Q: The target is an HPt domain-containing protein from unclassified Lachnospiraceae.

Target sequence: MDADQKKMLEEKGFDVDGTMKRFLNNETLYLKCLRKFLDDSSFDKLKAAYQSGNCKEAFEGAHTMKGFVSNLGINEIYHLLIPMVEKLRVQDLNLDAEMNQLETLYRETYKVIEEL

Starting minibinder: GYAGIIRELAEIAGVVEDELARLLAEGLVKLGQMASDPGVTNDQLRAILDRTDFARHVLKIELREKSPSNPDVEKIKELIRLAERLIREVEAQL

Predicted structure:
Amino acid sequence: MDADQKKMLEEKGFDVDGTMKRFLNNETLYLKCLRKFLDDSSFDKLKAAYQSGNCKEAFEGAHTMKGFVSNLGINEIYHLLIPMVEKLRVQDLNLDAEMNQLETLYRETYKVIEEL
Amino acid sequence: GYAGIIRELAEIAGVVEDELARLLAEGLVKLGQMASDPGVTNDQLRAILDRTDFARHVLKIELREKSPSNPDVEKIKELIRLAERLIREVEAQL
Repeated sequence: MDADQKKMLEEKGFDVDGTMKRFLNNETLYLKCLRKFLDDSSFDKLKAAYQSGNCKEAFEGAHTMKGFVSNLGINEIYHLLIPMVEKLRVQDLNLDAEMNQLETLYRETYKVIEEL
Repeated sequence: GYAGIIRELAEIAGVVEDELARLLAEGLVKLGQMASDPGVTNDQLRAILDRTDFARHVLKIELREKSPSNPDVEKIKELIRLAERLIREVEAQL
């Protein structure tokens, strides 16, 4: 990862340094895993489950997405998912605002990763 | 134990052609070695567990993208099973 790529990720709120330690400084592995964000289905599963009122499936999708983005250092999405997962855990489906914010962040993050 | 899991992971890492799967397998070897260290703490084990589960998730994405005829399909399936075994071993230690 060159310095320009690192700055681009950090400007979008990624915790690159902490994540690199988690990946034992294997930059090739990190970048390949990061690119799998483009192929991960957990957001689509979360959105579909939420729209159908399926709280159990929405919780599972949100929990999966939270773990995935946490490991990749995508902290803006991670921090939004923390309270969302807790609401879903107690079957609170009053999340329209959070889902809209999440979709915006997801689409922005998708473009950043796509352009690496 | 950890020794058997580590050995099987290393064997597959040496033969799998898919670069991401190979790098993940090599990472899983190191995670298993860290988990087997007598000085490992519970906080370190929880971090190992989280990172192992992440590797398992990425392997599942990679598997989904493979043609059924790809020679690495069965190797990636075995990596997923070994990651699951490592998860269970770490959970038992916690």

A: All structures and binding effects here are predictions, not measurements.

Q: Is mutating the binder's leucine 23 to glutamate and glutamate 62 to alanine predicted to be neutral for binding?

A: No, strongly detrimental. In helix 2, Leu23 nestles against target Thr28, Leu29 and Lys32, whereas Glu23 only forms a salt bridge with Lys32. In helix 3, Ala62 gives up a salt bridge to target Lys36. The starting design remains the current lead.

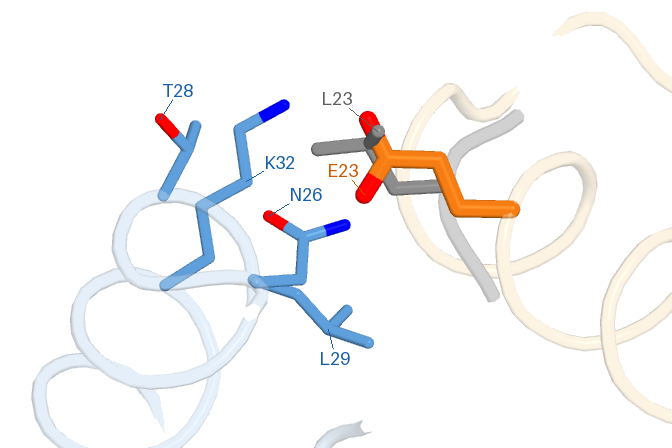
Leucine 23 to glutamate near target Thr28, Leu29 and Lys32, with the old side chain gray, the new one orange and target residues blue. Throughout, dashed lines are the polar contacts of just the one model drawn; a bond that most other predictions lack is treated as absent in the text.

Q: Is the variant with glutamate 19 to alanine and aspartate 50 to glutamate expected to keep, gain or lose binding?

A: Likely to lose it. Ala19, in helix 2, cannot keep the salt bridge to target Lys32. In helix 3, the longer Glu50 loses the hydrogen bond that aspartate makes with target Asn71.

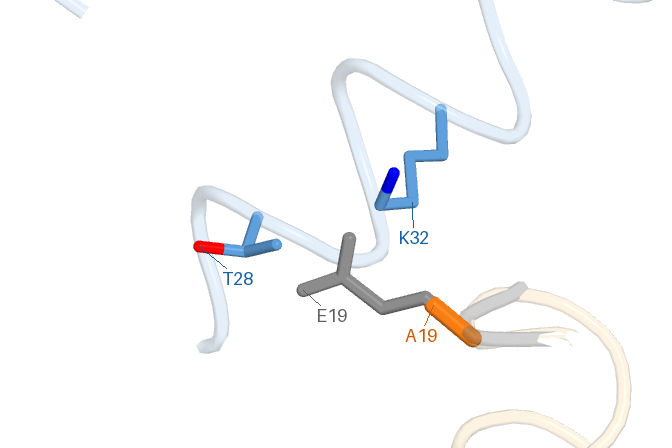
Glutamate 19 to alanine, beside target Thr28 and Lys32.

Q: After arginine 51 to lysine and valine 58 to alanine, does the binder hold the target more or less avidly?

A: Far less, the prediction says. Both sit in helix 3. Lys51 keeps the charge but loses arginine's contact with target Phe23, and Ala58 seems too short to reach target Cys33 and Lys36 as valine does.

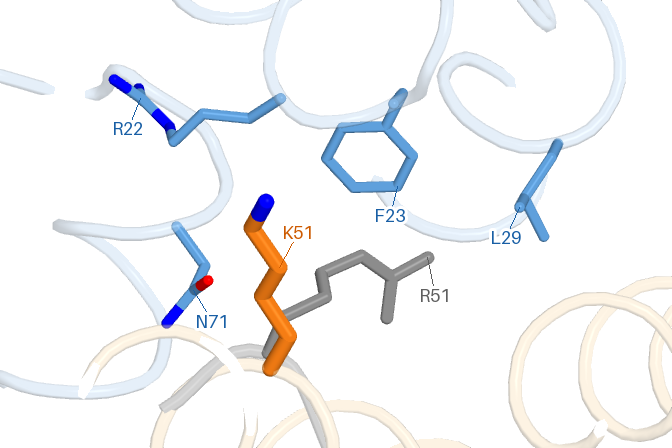
Arginine 51 to lysine, near target Arg22, Phe23 and Asn71.

Q: Is phenylalanine 54 to tyrosine with valine 58 to methionine better, worse or the same as the current lead?

A: Much worse, as modelled. Phe54, in helix 3, fills a largely hydrophobic pocket of target Phe23, Cys33, Phe68, Asn71 and Leu72. The extra hydroxyl or the longer methionine may crowd this area, but the variant cannot be placed reliably.

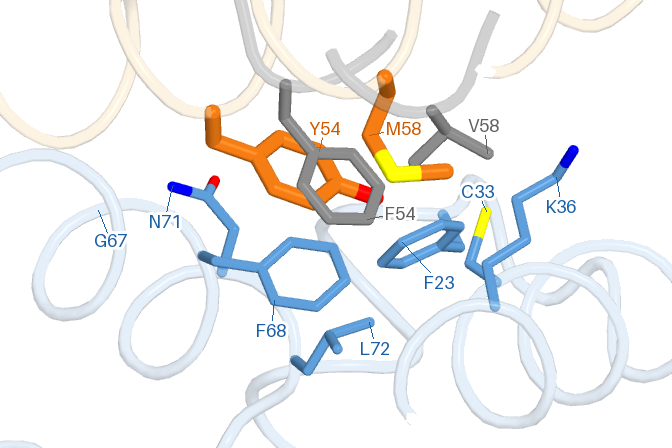
Phenylalanine 54 to tyrosine and valine 58 to methionine, with target Phe23, Cys33, Lys36 and Phe68.

Q: What do valine 58 to glutamate and isoleucine 61 to arginine do to binding?

A: They are predicted to weaken it greatly. Ile61, in helix 3, normally rests against target Lys36, Asp39, Asp40 and Phe68. The variant's position is uncertain, though burying a charge at 58, beside target Cys33, could be costly.

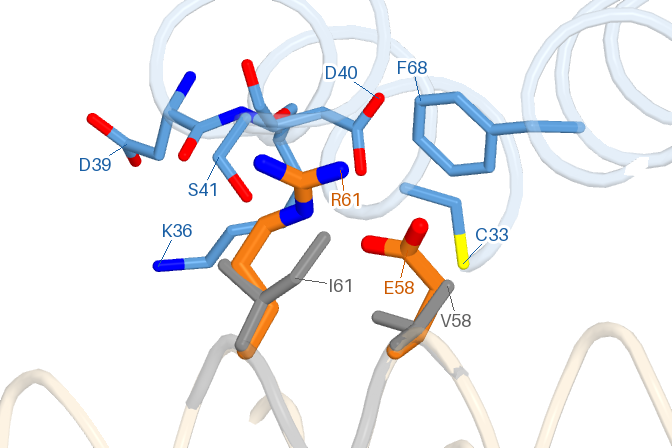
Isoleucine 61 to arginine and valine 58 to glutamate, overlaid on the earlier design's pose near target Cys33, Lys36 and Asp40.

Q: Are leucine 20 to tryptophan and phenylalanine 54 to glutamine neutral together?

A: No, the predicted loss is large, and no dependable binding arrangement emerges. Leu20, in helix 2, lies along target Lys32 and Lys36, where tryptophan may be too bulky. Polar glutamine is plausibly a poor match for the hydrophobic pocket.

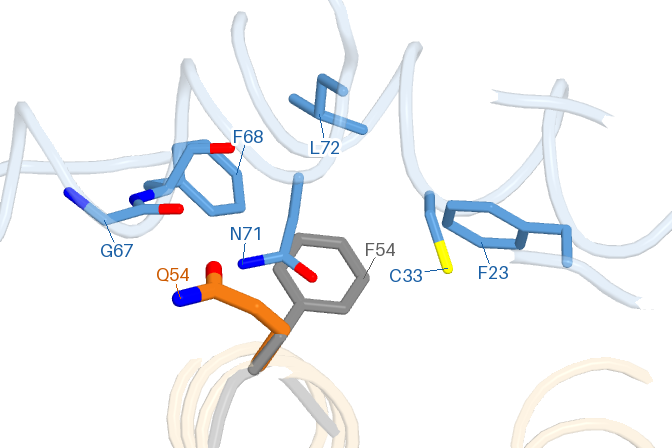
Phenylalanine 54 to glutamine, overlaid on the earlier design's pose among target Phe23, Cys33, Phe68 and Leu72.

Q: With glutamate 19 to leucine and leucine 23 to alanine, should binding hold, rise or fall?

A: It is expected to fall. Leu19 loses the salt bridge to target Lys32, and little Ala23 only grazes target Leu29. Nearby, binder Lys30 loses touch with target Leu24.

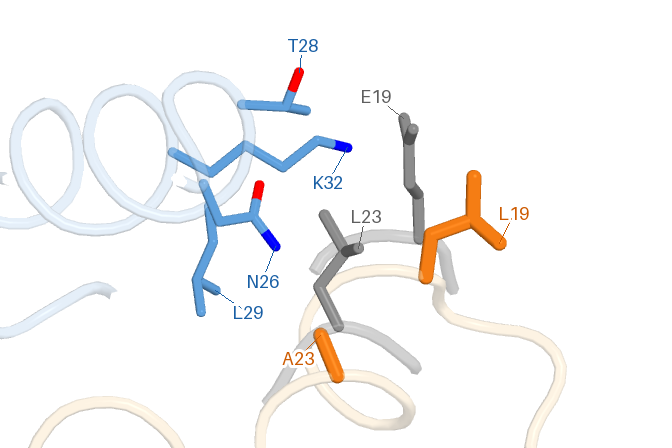
Leucine 23 to alanine and glutamate 19 to leucine, facing target Thr28, Leu29 and Lys32.

Q: Do leucine 23 to lysine and phenylalanine 54 to leucine make binding more or less avid?

A: Much less, the model suggests. Lys23 hardly reaches target Leu29 and abandons Thr28 and Lys32. Leu54 stays in the pocket but misses target Cys33, and binder Asp50 loses its hydrogen bond.

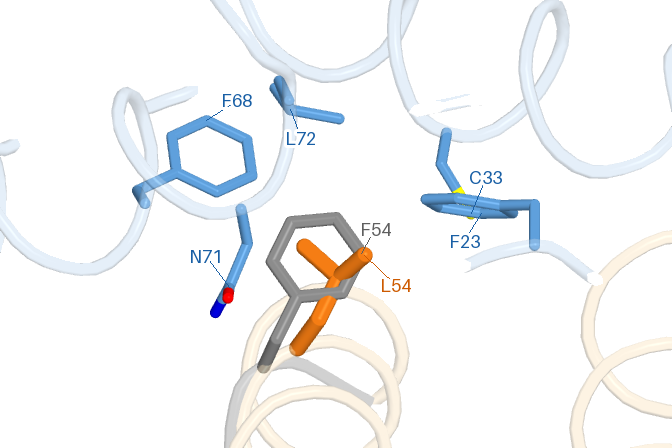
Phenylalanine 54 to leucine, among target Phe23, Cys33, Phe68 and Leu72.

Q: How does leucine 23 to phenylalanine with lysine 30 to methionine compare with the current lead?

A: Predicted binding is far worse. The new ring meets target Phe23, Leu24 and Leu29 but leaves Thr28 and Lys32, while Met30, also in helix 2, lets go of target Leu24. Neighboring contacts rearrange, suggesting that the helix sits differently.

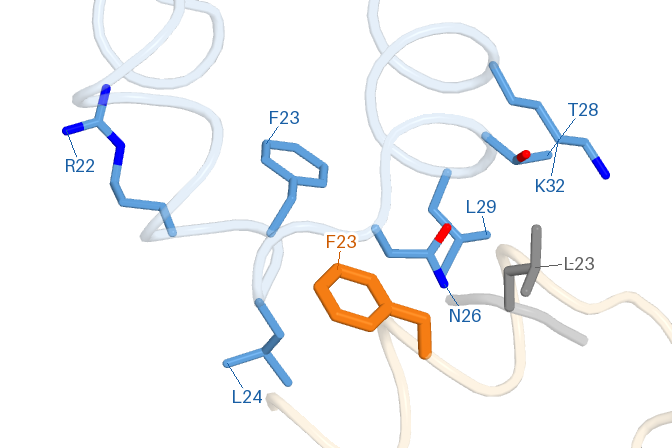
Leucine 23 to phenylalanine, near target Phe23, Leu24, Leu29 and Lys32.

Q: What effect do arginine 51 to methionine and arginine 64 to asparagine have?

A: They strengthen predicted binding, and this variant becomes the current lead. Met51 keeps contact with target Phe23 and adds Arg22, perhaps helped by being uncharged. Asn64, in helix 3, gives up a hydrogen bond to the backbone of target Asp39, and binder Asp50 loses its bond too. The contacts do not fully explain the gain, and neither mutation can be credited alone.

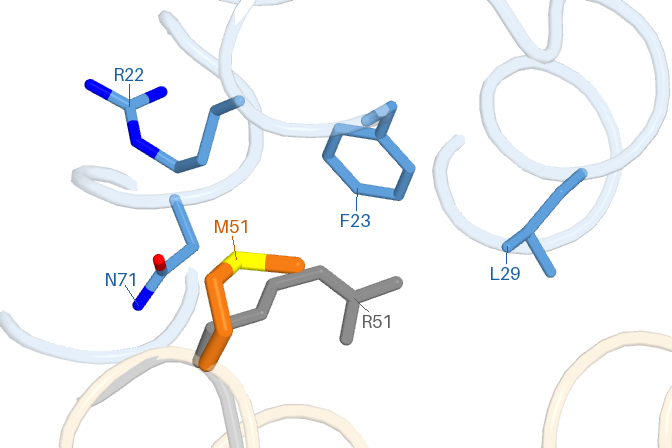
Arginine 51 to methionine, beside target Arg22 and Phe23.

Q: Is aspartate 50 to tyrosine with isoleucine 61 to tyrosine a neutral step?

A: No, it is computed to be very harmful. Tyr50 gains hydrogen bonds to target Ser70 and Asn71. Tyr61 bonds to target Asp40 but leaves Lys36, Asp39 and Phe68, and binder His57 loses its hold on Asp40 and Phe68. The new bonds apparently cannot make up for that disruption.

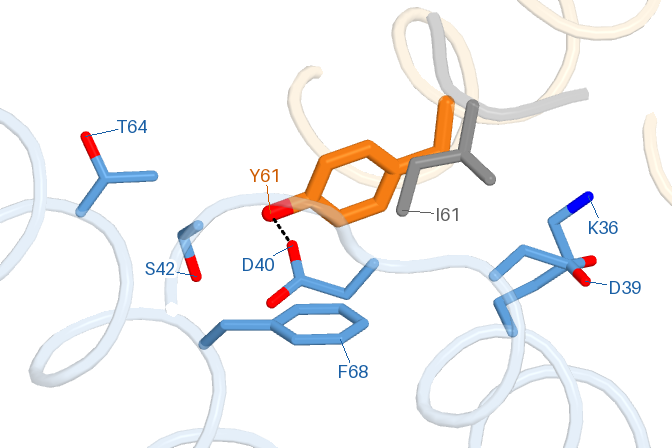
Isoleucine 61 to tyrosine, near target Lys36, Asp39, Asp40 and Phe68.

Q: Would leucine 20 to glutamine with glutamate 65 to valine keep, gain or lose binding?

A: A heavy loss is expected. Gln20 still lies along target Lys32 and Lys36, though a polar side chain may suit their hydrocarbon stems less well. Val65, in helix 3, forfeits a salt bridge with Lys36.

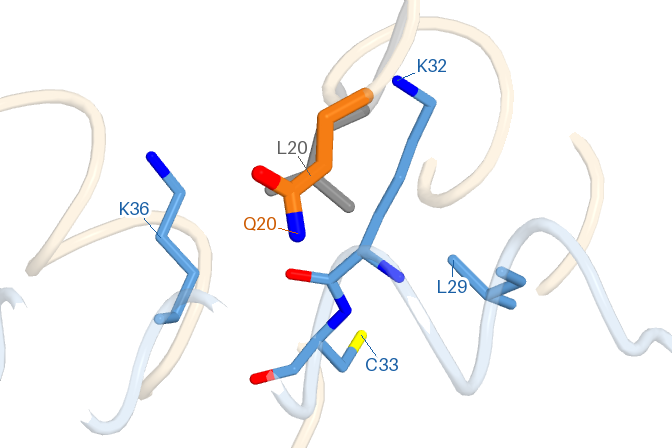
Leucine 20 to glutamine, alongside target Lys32 and Lys36.

Q: After aspartate 50 to leucine and phenylalanine 54 to tryptophan, is binding more or less avid?

A: Far less, by prediction, with no trustworthy placement on the target. Asp50 only brushes target Asn71 in the current lead, so I suspect that tryptophan overfills the pocket, but the two effects cannot be separated.

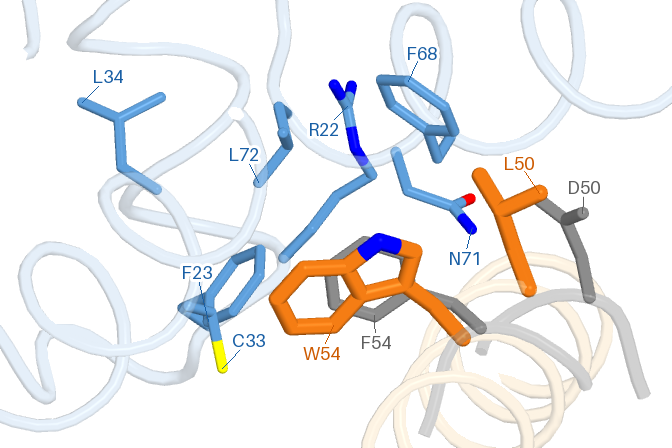
Phenylalanine 54 to tryptophan and aspartate 50 to leucine, with target Phe23, Phe68, Asn71 and Leu72.

Q: Is glycine 27 to tyrosine with methionine 51 to arginine better, worse or the same?

A: Better, as predicted, making it the current lead, with Asn64 retained. Gly27, in helix 2, makes no lasting contact, while tyrosine covers target Phe23, Leu24 and Leu29 and hydrogen bonds to the backbone of Arg22. The restored Arg51 touches target Arg22 despite their like charges, and binder Asp50 regains its bond to Asn71. Covering that hydrophobic patch is a plausible cause, though this step does not isolate it.

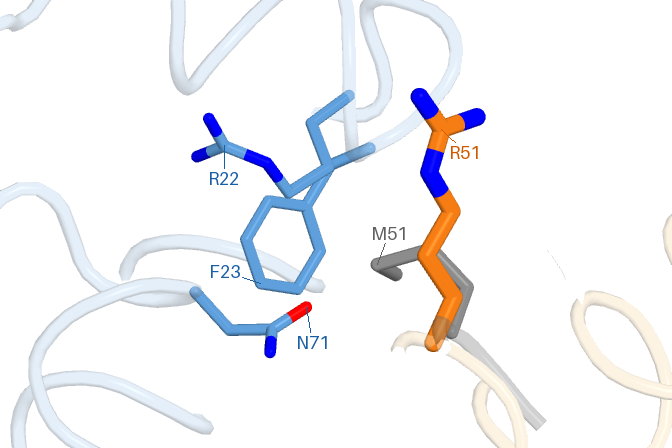
Methionine 51 to arginine, near target Arg22, Phe23 and Asn71.

Q: What do tyrosine 27 to glutamine and glutamate 65 to proline do?

A: They weaken modelled binding. Gln27 keeps target Leu24 and Leu29 but loses Phe23 and the backbone bond to Arg22. Pro65 removes the salt bridge to target Lys36 and may also strain the helix.

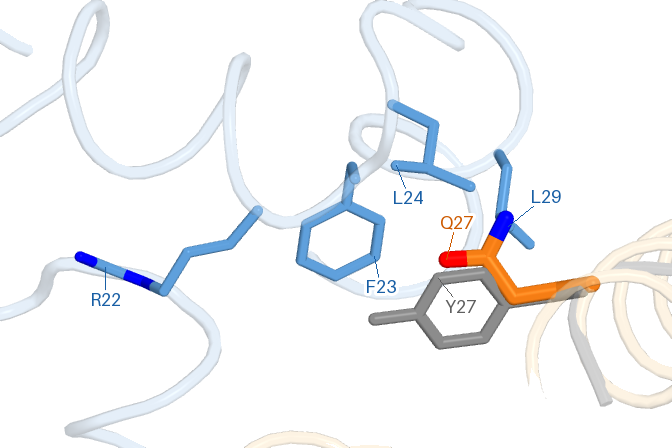
Tyrosine 27 to glutamine, beside target Arg22, Phe23, Leu24 and Leu29.

Q: Is it neutral to mutate leucine 20 to lysine and phenylalanine 54 to leucine?

A: No, predicted binding drops sharply. Lys20 preserves its contacts but brings positive charge to target Lys32 and Lys36. Leu54 again misses target Cys33, and now Leu72 as well.

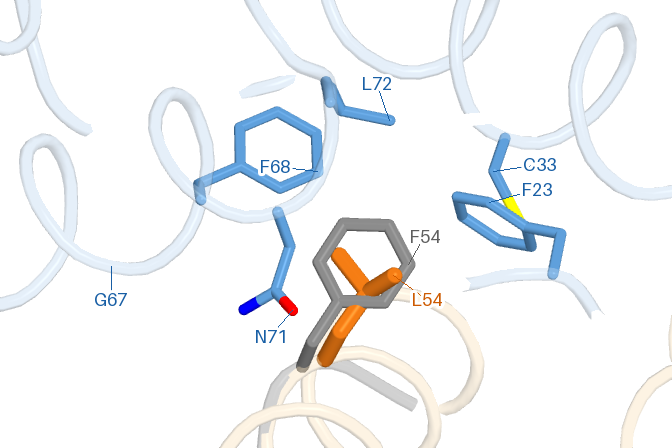
Phenylalanine 54 to leucine, with target Phe23, Cys33, Phe68 and Leu72.

Q: Is phenylalanine 54 to isoleucine with glutamate 65 to aspartate expected to keep, gain or lose binding?

A: Likely to lose it. Asp65 preserves the salt bridge to target Lys36, while Ile54 reaches only Phe68 and Asn71, pointing to an underfilled pocket. The drop is milder than with the Leu54 variants, perhaps because of their accompanying mutations.

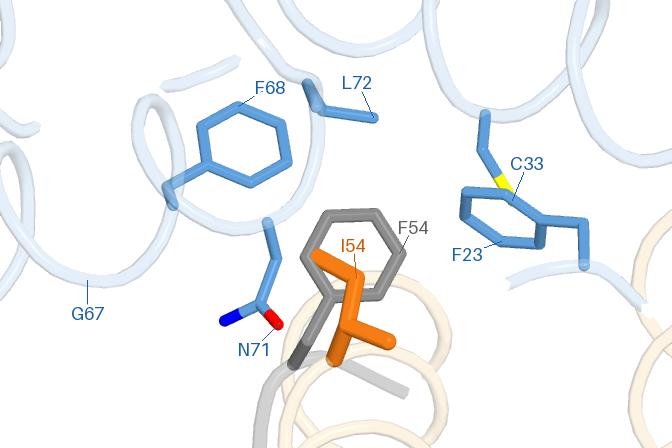
Phenylalanine 54 to isoleucine, among target Phe23, Cys33, Phe68 and Asn71.

Q: With tyrosine 27 to histidine and isoleucine 61 to aspartate, is binding more or less avid?

A: Neither; predicted binding is about the same, so the current lead stays. His27 still covers target Phe23, Leu24 and Leu29, and binder Arg51 takes over the bond to Arg22's backbone. Asp61 keeps only target Asp40, a like charge. The contacts do not explain why that is tolerated.

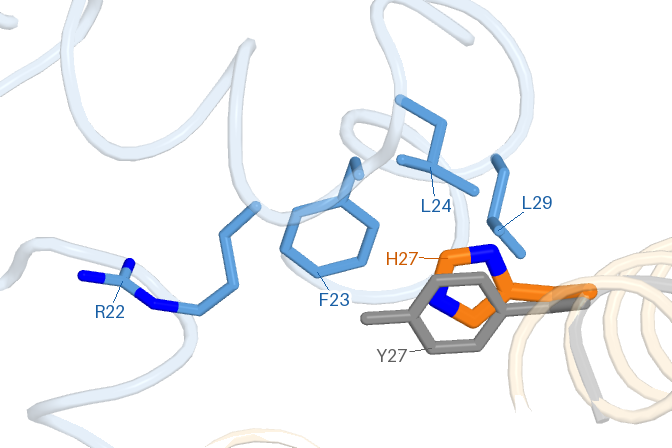
Tyrosine 27 to histidine, beside target Arg22, Phe23, Leu24 and Leu29.

Q: Which design comes out best overall?

A: The one carrying glycine 27 to tyrosine and arginine 64 to asparagine, with position 51 back to arginine. It is predicted to bind far better than the start, with a confidently modelled interface.

Final sequence: GYAGIIRELAEIAGVVEDELARLLAEYLVKLGQMASDPGVTNDQLRAILDRTDFARHVLKIELNEKSPSNPDVEKIKELIRLAERLIREVEAQL

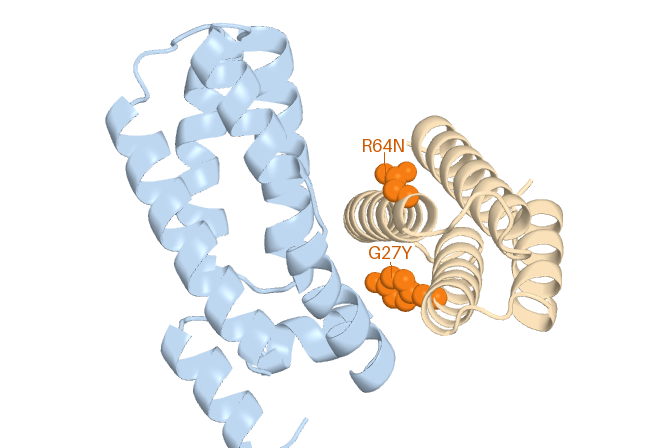
The final complex, with the target pale blue, the binder pale orange and side chains differing from the start as orange spheres.

Q: What does this target want from a binder?

A: Mutations come in pairs, so single-position preferences are inferences. In helix 3, the predictions favor phenylalanine at 54 for the pocket around target Phe23, Cys33 and Phe68, with compact valine at 58. In helix 2, they favor leucines at 20 and 23 along target Leu29, Lys32 and Lys36, and an aromatic ring at 27 over target Phe23, Leu24 and Leu29.

Around that core, they favor acidic side chains at binder 19, 62 and 65 to pair with target Lys32 and Lys36, and keeping binder Asp50 and His57 bonded to target Asn71 and Asp40. Position 51 accommodates arginine or methionine, 61 isoleucine or possibly aspartate, and 64 needs no direct contact.

They disfavor replacing Phe54, putting polar or oversized side chains at 20, 23 or 58, placing bulky ones at 61, and removing the salt bridges to the target's lysines.